The starting design is a 65-residue minibinder that rests two helices and a strand against bacterial dihydrolipoyl dehydrogenase. Every structure and binding outcome here is a computational prediction, and none comes from an assay.

Target sequence: MLAHKAVHEAHVAAEVIAGELQGNKELQASAFNARVIPSVAYTDPEVAWVGLTEDQAKAQGIKVKKGLFPWAASGRAIANGRDEGFTKLLFDDSPEAHGHGRILGGGIVGTHAGDMIGEIALAIEMGADTVDIGKTIHPHPTLGESIGMAAEVAHGSCTDVPPVRK

Starting binder: RLSEEELERILEMFREAIRFMRADAENPEVRRLIEKPWRLRHNGRRYRVVYDEETGDITIDEEAV

Predicted structure:
């Protein structure tokens, strides 16, 4: 039961009215909630993600722009001695976006990823774009500033890491 | 105690985590992350989890305390 609960909480991090997944037989609960439910693997390092994945975007024909910020370039991760990981954001890259597409998904590999994924989930809920996230002031040095840096990479304005061409 | 049901849920979560990371497996640092042994704590016990890129298999073994 407890591993069930731990794994279950990693799949469903949104506020759950019933409190437990197996006790909630309304699998048709709001489709809205299903769209922005973070997943977390509580390994070391942690893996957390939310929203559209690259595989899903490819399958659905959705054009996305990616920003990936490696934690090897994070001053805080380096100082903590735990610089394995990355922060990745995916933005709408359709012609209608005109280079300012809204965030569609993202994730974090690294220590505390589960504590950080809520900012990405909130950004998706609010319809934030690359500029919104990149201009959000994060304290320095923190692990959380990797989210802003990933947005700057996607926008092409991050001087710490070159844009990923592949 | 880790039941078979609990184990299966842990394995499925790690499979999903691997799928998320493999989208960037062209990046050498991401490939290194995928291929190294991972640690997991559950109910006061520690586990070692390894993904085999060649077979796609995941093994999980309890570590000695």

The binder's first helix lays Ala17, Phe20 and Met21 across target strands bearing Val47, Trp49, Phe86 and Val109, while its Asp24 forms salt bridges with target Lys66 and Lys88. The second helix leans on target Phe86. On the binder's strand, Trp38 and Arg39 meet the target loop around Asp44.

Problem: True or false: Met21→Gln + Arg39→Met would boost the binder's predicted affinity.

Solution: False; it falls sharply. In the starting design, Met21 touches target Val47 and Val109, and Arg39 pairs with target Asp44. The mutant cannot be placed reliably, so its contacts are unknown. Making a greasy contact polar and removing a salt bridge could both hurt.

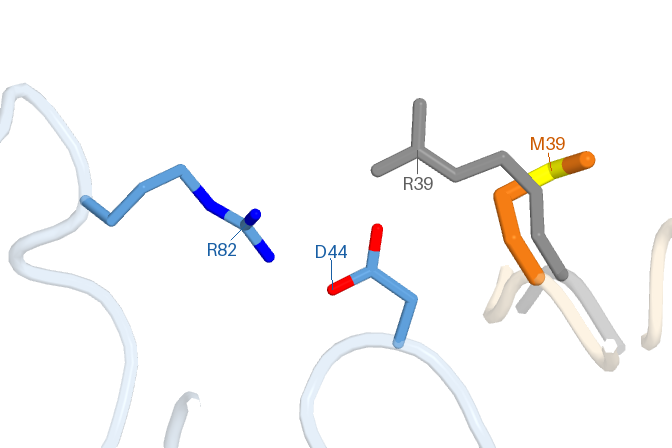
Arg39→Met beside target Asp44 and Arg82, with the old side chain gray, the new one orange and target residues blue. Dashes in these pictures mark polar contacts in a single prediction; only those that persist from model to model count as bonds in the text.

Problem: Does Met13→Gln + His42→Trp make this a better binder?

Solution: No, it is predicted to be about the same. Met13's packing against target Ala41 gives way to glancing glutamine contacts as the pose shifts. Binder position 42 makes no lasting contact with either side chain. The starting design remains the current lead.

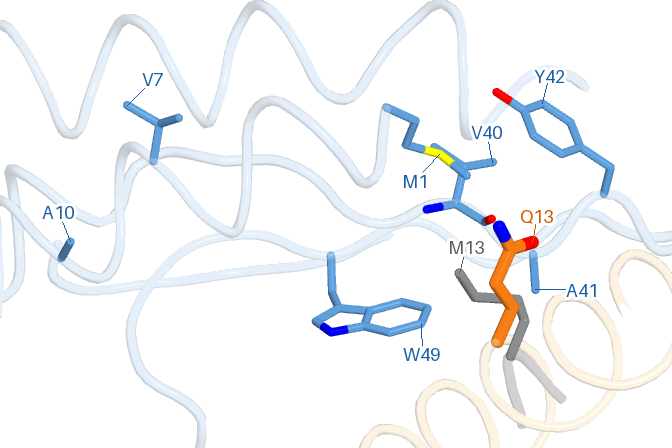
Met13→Gln near target Val40, Ala41, Tyr42 and Trp49.

Problem: With Met21→Val + Asp24→His, does the binder become less sticky toward the target?

Solution: Yes, far less sticky in the prediction. No dependable pose emerges. Histidine lacks the negative charge that pairs Asp24 with target Lys66 and Lys88, and valine has less reach than methionine, so either mutation might be responsible.

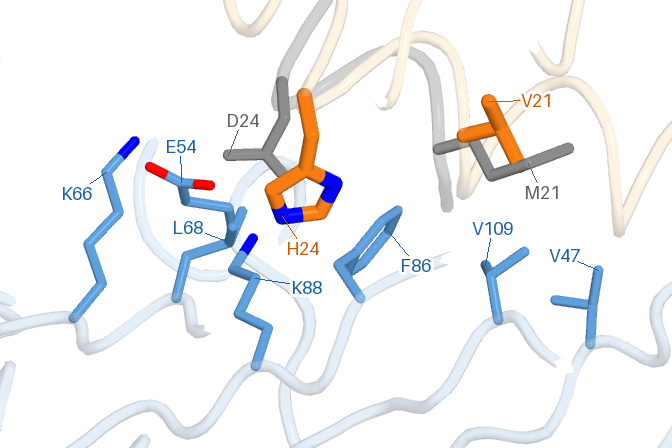
Met21→Val + Asp24→His among target Val47, Lys66, Lys88 and Val109.

Problem: How would you characterise the impact of Glu16→Arg + Phe20→Trp on the bound state?

Solution: The modelled bound state is greatly stabilised, and this mutant becomes the current lead. Arg16 keeps glutamate's contact with target Trp49 and adds a hydrogen bond to target Ser39. Like phenylalanine, Trp20 lies against target Trp49, Phe86, Lys88 and Gly107, but it also reaches Val47, Thr53, Ile108 and Val109. The larger ring probably fills this surface better, though both mutations may contribute. The pose shifts, and binder Leu40 leaves target Thr43.

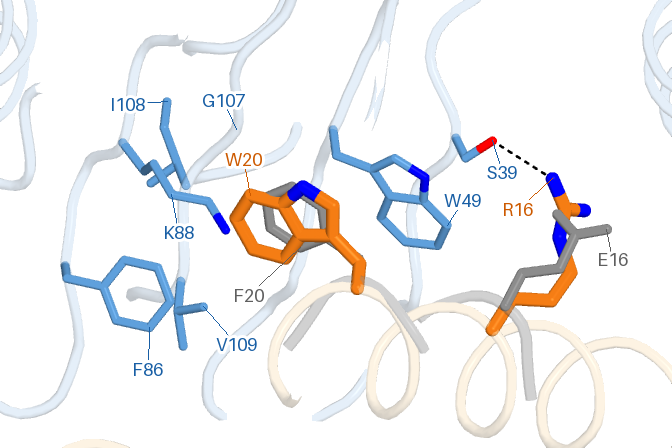
Glu16→Arg + Phe20→Trp with target Ser39, Trp49, Phe86 and Val109.

Problem: True or false: Glu29→Val + Trp38→Ala would raise affinity over the current lead.

Solution: False; predicted affinity goes down. Trp38 covers target Thr43, Pro45 and Val47, whereas alanine, in a shifted pose, retains only Thr43. Val29 grazes target Pro70 and Gly85, where glutamate has no stable contact, apparently too little to compensate.

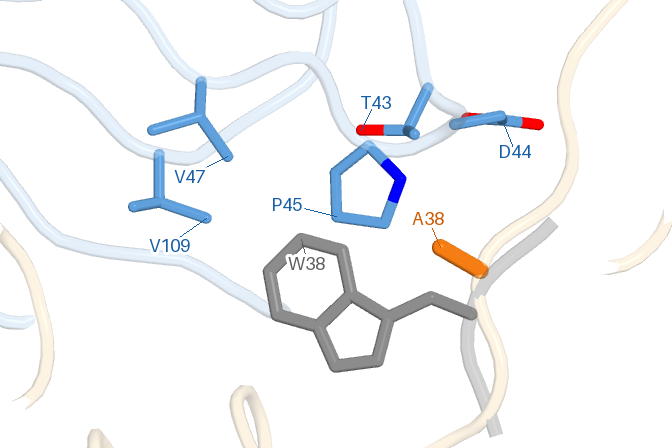
Trp38→Ala beside target Thr43, Pro45 and Val47.

Problem: Does Arg9→Ala + Trp20→Phe improve the binder?

Solution: No, it is predicted to bind worse. Binder position 9 has no steady partner before or after. Phenylalanine gives up tryptophan's contacts with target Val47, Thr53 and Ile108, making the smaller ring the likelier cause.

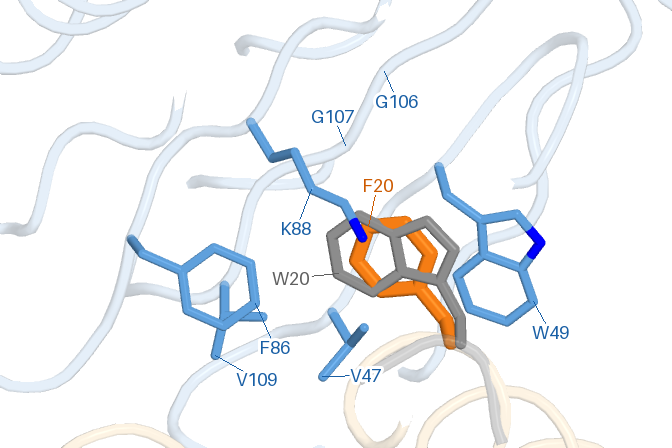
Trp20→Phe among target Val47, Trp49, Phe86 and Lys88.

Problem: Is the Ala23→Glu + Arg39→Tyr mutant less sticky toward the target?

Solution: No, it is computed to be about equally sticky. Ala23 touches only target Glu54. Glutamate hydrogen-bonds to target Thr53 and the backbone of Glu54 and Asp55, and forms a salt bridge with Lys88, but repulsion from those two acids may offset the gains. Tyr39 preserves arginine's backbone hydrogen bond to target Asp44. The current lead stands.

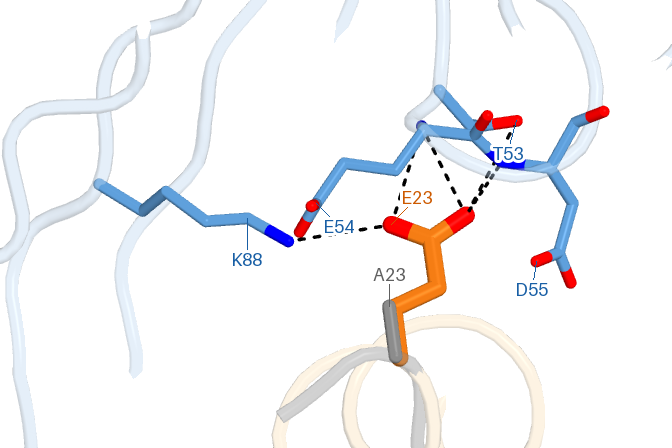
Ala23→Glu with target Thr53, Glu54, Asp55 and Lys88.

Problem: What does Leu11→Glu + Glu29→Val do to the bound state?

Solution: Its predicted stability is essentially unaltered, and neither mutation is kept. Binder position 11 stays out of the interface, while Val29 gains a contact with target Pro70 to no evident benefit. Tolerance of valine here suggests that Trp38→Ala explains the earlier loss.

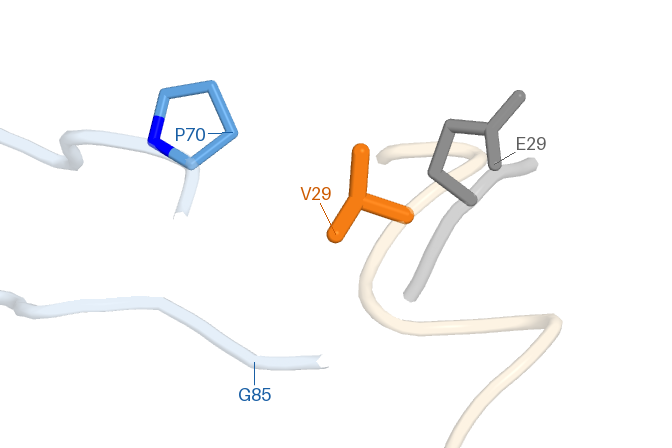
Glu29→Val near target Pro70 and Gly85.

Problem: True or false: Glu12→Arg + Arg39→Tyr would strengthen binding.

Solution: False; expected affinity stays about level, leaving the current lead in place. The pose shifts, but neither residue at binder position 12 engages the target. Tyr39 again keeps the backbone hydrogen bond to target Asp44, an interaction that does not require arginine's side chain.

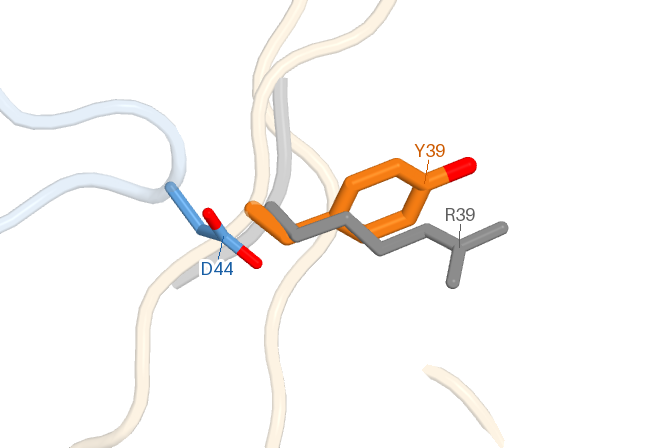
Arg39→Tyr beside target Asp44.

Problem: Does Arg9→Tyr + Trp20→His make a better binder?

Solution: No, a far worse one by prediction. Binder position 9 still has no partner, and of tryptophan's many contacts His20 keeps only target Trp49. The binder shifts, and its Met13 and Ala17 lose that same target residue. A small, polar ring seems poorly suited to this broad, largely hydrophobic patch.

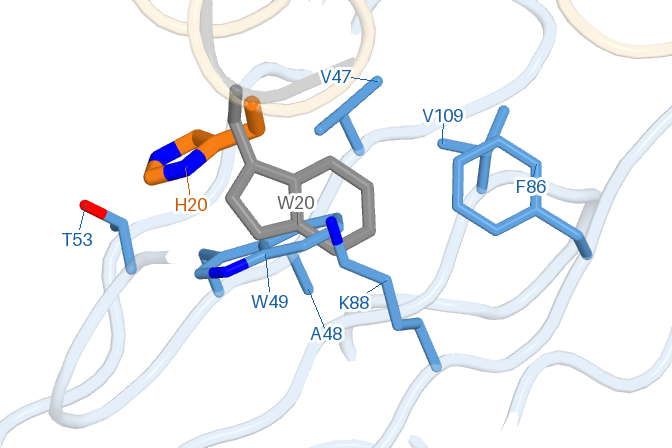
Trp20→His among target Val47, Trp49, Phe86 and Val109.

Problem: With Arg16→Tyr + Trp20→Val, does the binder lose stickiness?

Solution: Yes, the predicted loss is large. In a shifted pose, Tyr16 touches target Trp49 and Thr53 but lacks arginine's hydrogen bond to Ser39. Val20 reaches only target Phe86 and Lys88, probably leaving much of tryptophan's footprint unfilled. The two effects cannot be separated.

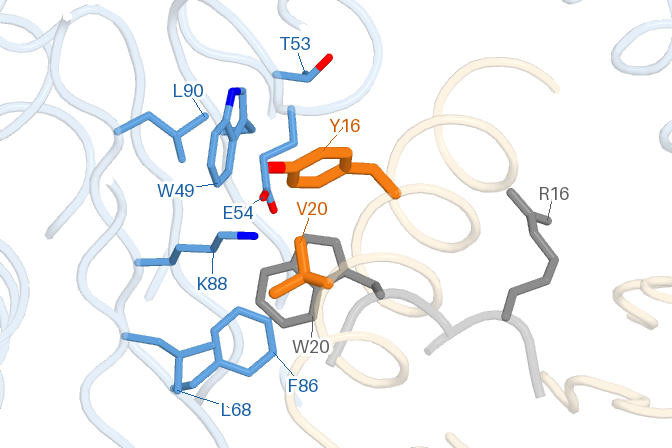
Arg16→Tyr + Trp20→Val with target Trp49, Thr53, Phe86 and Lys88.

Problem: How does Met13→Ala + Arg16→Ile affect the bound state?

Solution: The modelled complex is strongly destabilised. In the current lead, Met13 nestles against target Val40, Ala41 and Trp49; alanine merely brushes the last two. Ile16 keeps target Trp49 but cannot make the hydrogen bond to Ser39, and the pose moves. Binder Trp20 apparently needs support from further along its helix.

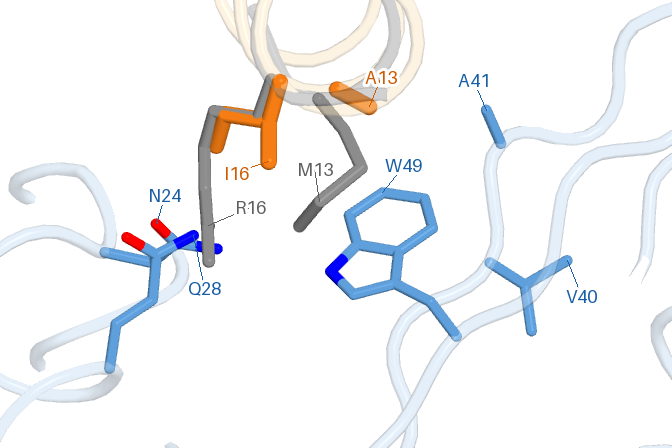
Met13→Ala + Arg16→Ile near target Val40, Ala41 and Trp49, with the old binder laid onto the new pose.

Problem: True or false: Ala23→Glu + Lys36→Met would boost affinity for the target.

Solution: True, predicted affinity goes up, and both mutations join the current lead. Glu23 again replaces alanine's lone contact with hydrogen bonds around target Thr53 and a salt bridge to Lys88. In the binder's loop, Met36 settles against target Pro45 and Glu84, where lysine has no steady hold. Since Glu23 brings no gain alongside Tyr39, the benefit plausibly comes from methionine's nonpolar packing or from the combination.

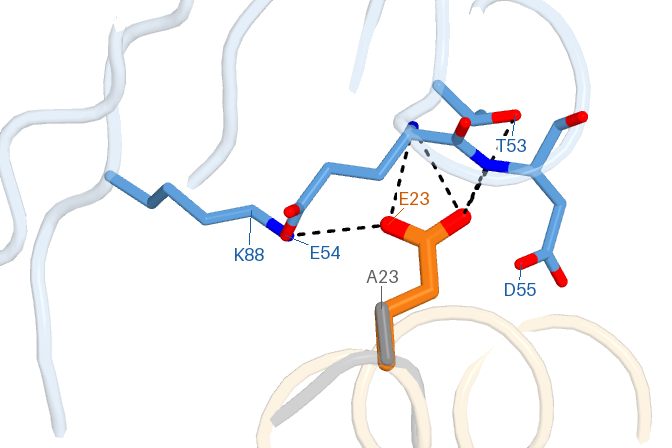
Ala23→Glu beside target Thr53, Glu54, Asp55 and Lys88.

Problem: Does Asp24→Leu + Arg39→Trp improve on the current lead?

Solution: No, it is predicted to be far worse. Leu24 touches target Lys66 and Lys88 but cannot form aspartate's salt bridges. Trp39 retains the backbone hydrogen bond to target Asp44 but loses the salt bridge that Arg39 makes in the current lead. Given the earlier tolerance of Tyr39, losing Asp24 is the stronger suspect, though neither mutation is tested alone.

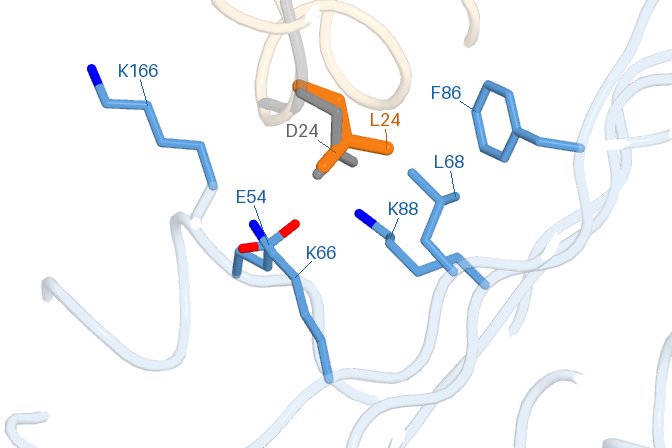
Asp24→Leu among target Lys66, Leu68, Phe86 and Lys88.

Problem: Does Ile18→Met + Trp38→Ala leave the binder less sticky?

Solution: Yes, much less sticky, as modelled. Binder position 18 makes no persistent contact either way. Trp38 now lies against target Pro45, Val47 and Val109, while alanine touches only Thr43. Binder Met36 also loses target Pro45, suggesting that the large ring helps seat the neighbouring loop.

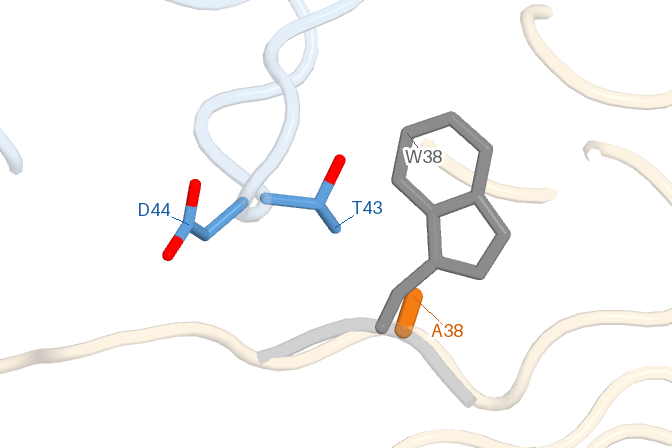
Trp38→Ala near target Thr43 and Asp44, with the old binder laid onto the new pose.

Problem: How would you characterise the effect of Ala17→Ile + Trp20→Gln on the bound state?

Solution: The computed bound state is destabilised. Gln20 trades tryptophan's extensive packing for a hydrogen bond to target Asp55, and Ile17 keeps target Val47 but loses Trp49. As the binder shifts, its Arg16 lets go of target Ser39 and its Arg19 pairs with target Asp55. The new polar contacts seem insufficient to replace the aromatic packing.

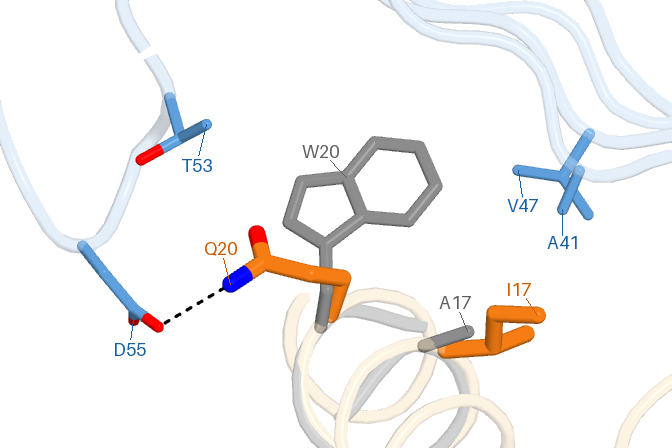
Ala17→Ile + Trp20→Gln near target Val47, Thr53 and Asp55, with the old binder laid onto the new pose.

The best design overall carries Glu16→Arg + Phe20→Trp + Ala23→Glu + Lys36→Met. It is predicted to bind far better than the start, with a confidently modelled interface.

Final binder: RLSEEELERILEMFRRAIRWMREDAENPEVRRLIEMPWRLRHNGRRYRVVYDEETGDITIDEEAV

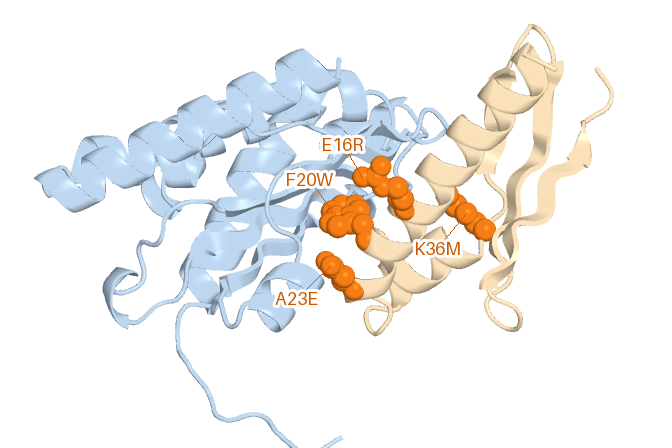
The final complex, with the target pale blue, the binder pale orange and side chains that differ from the start as orange spheres.

The predictions favour a binder anchored by two tryptophans: Trp20 on the target's strands around Trp49 and Phe86, and Trp38 against target Pro45, Val47 and Val109. Around these they favour nonpolar packing from binder Met13, Ala17, Met21 and Met36, although those contributions are not individually isolated. The preferred polar contacts run from binder Arg16 to target Ser39 and from binder Asp24 to target Lys66 and Lys88, with binder Glu23 accommodated beside target Thr53. At binder position 39, either arginine or tyrosine maintains the backbone link to target Asp44.

The predictions disfavour smaller or more polar replacements for Trp20, alanine in place of Trp38, and mutants that remove the charge of Asp24 or shorten Met13 and Arg16 together. They show little to gain from changing binder positions 11, 12 or 42, which make no lasting contact with the target.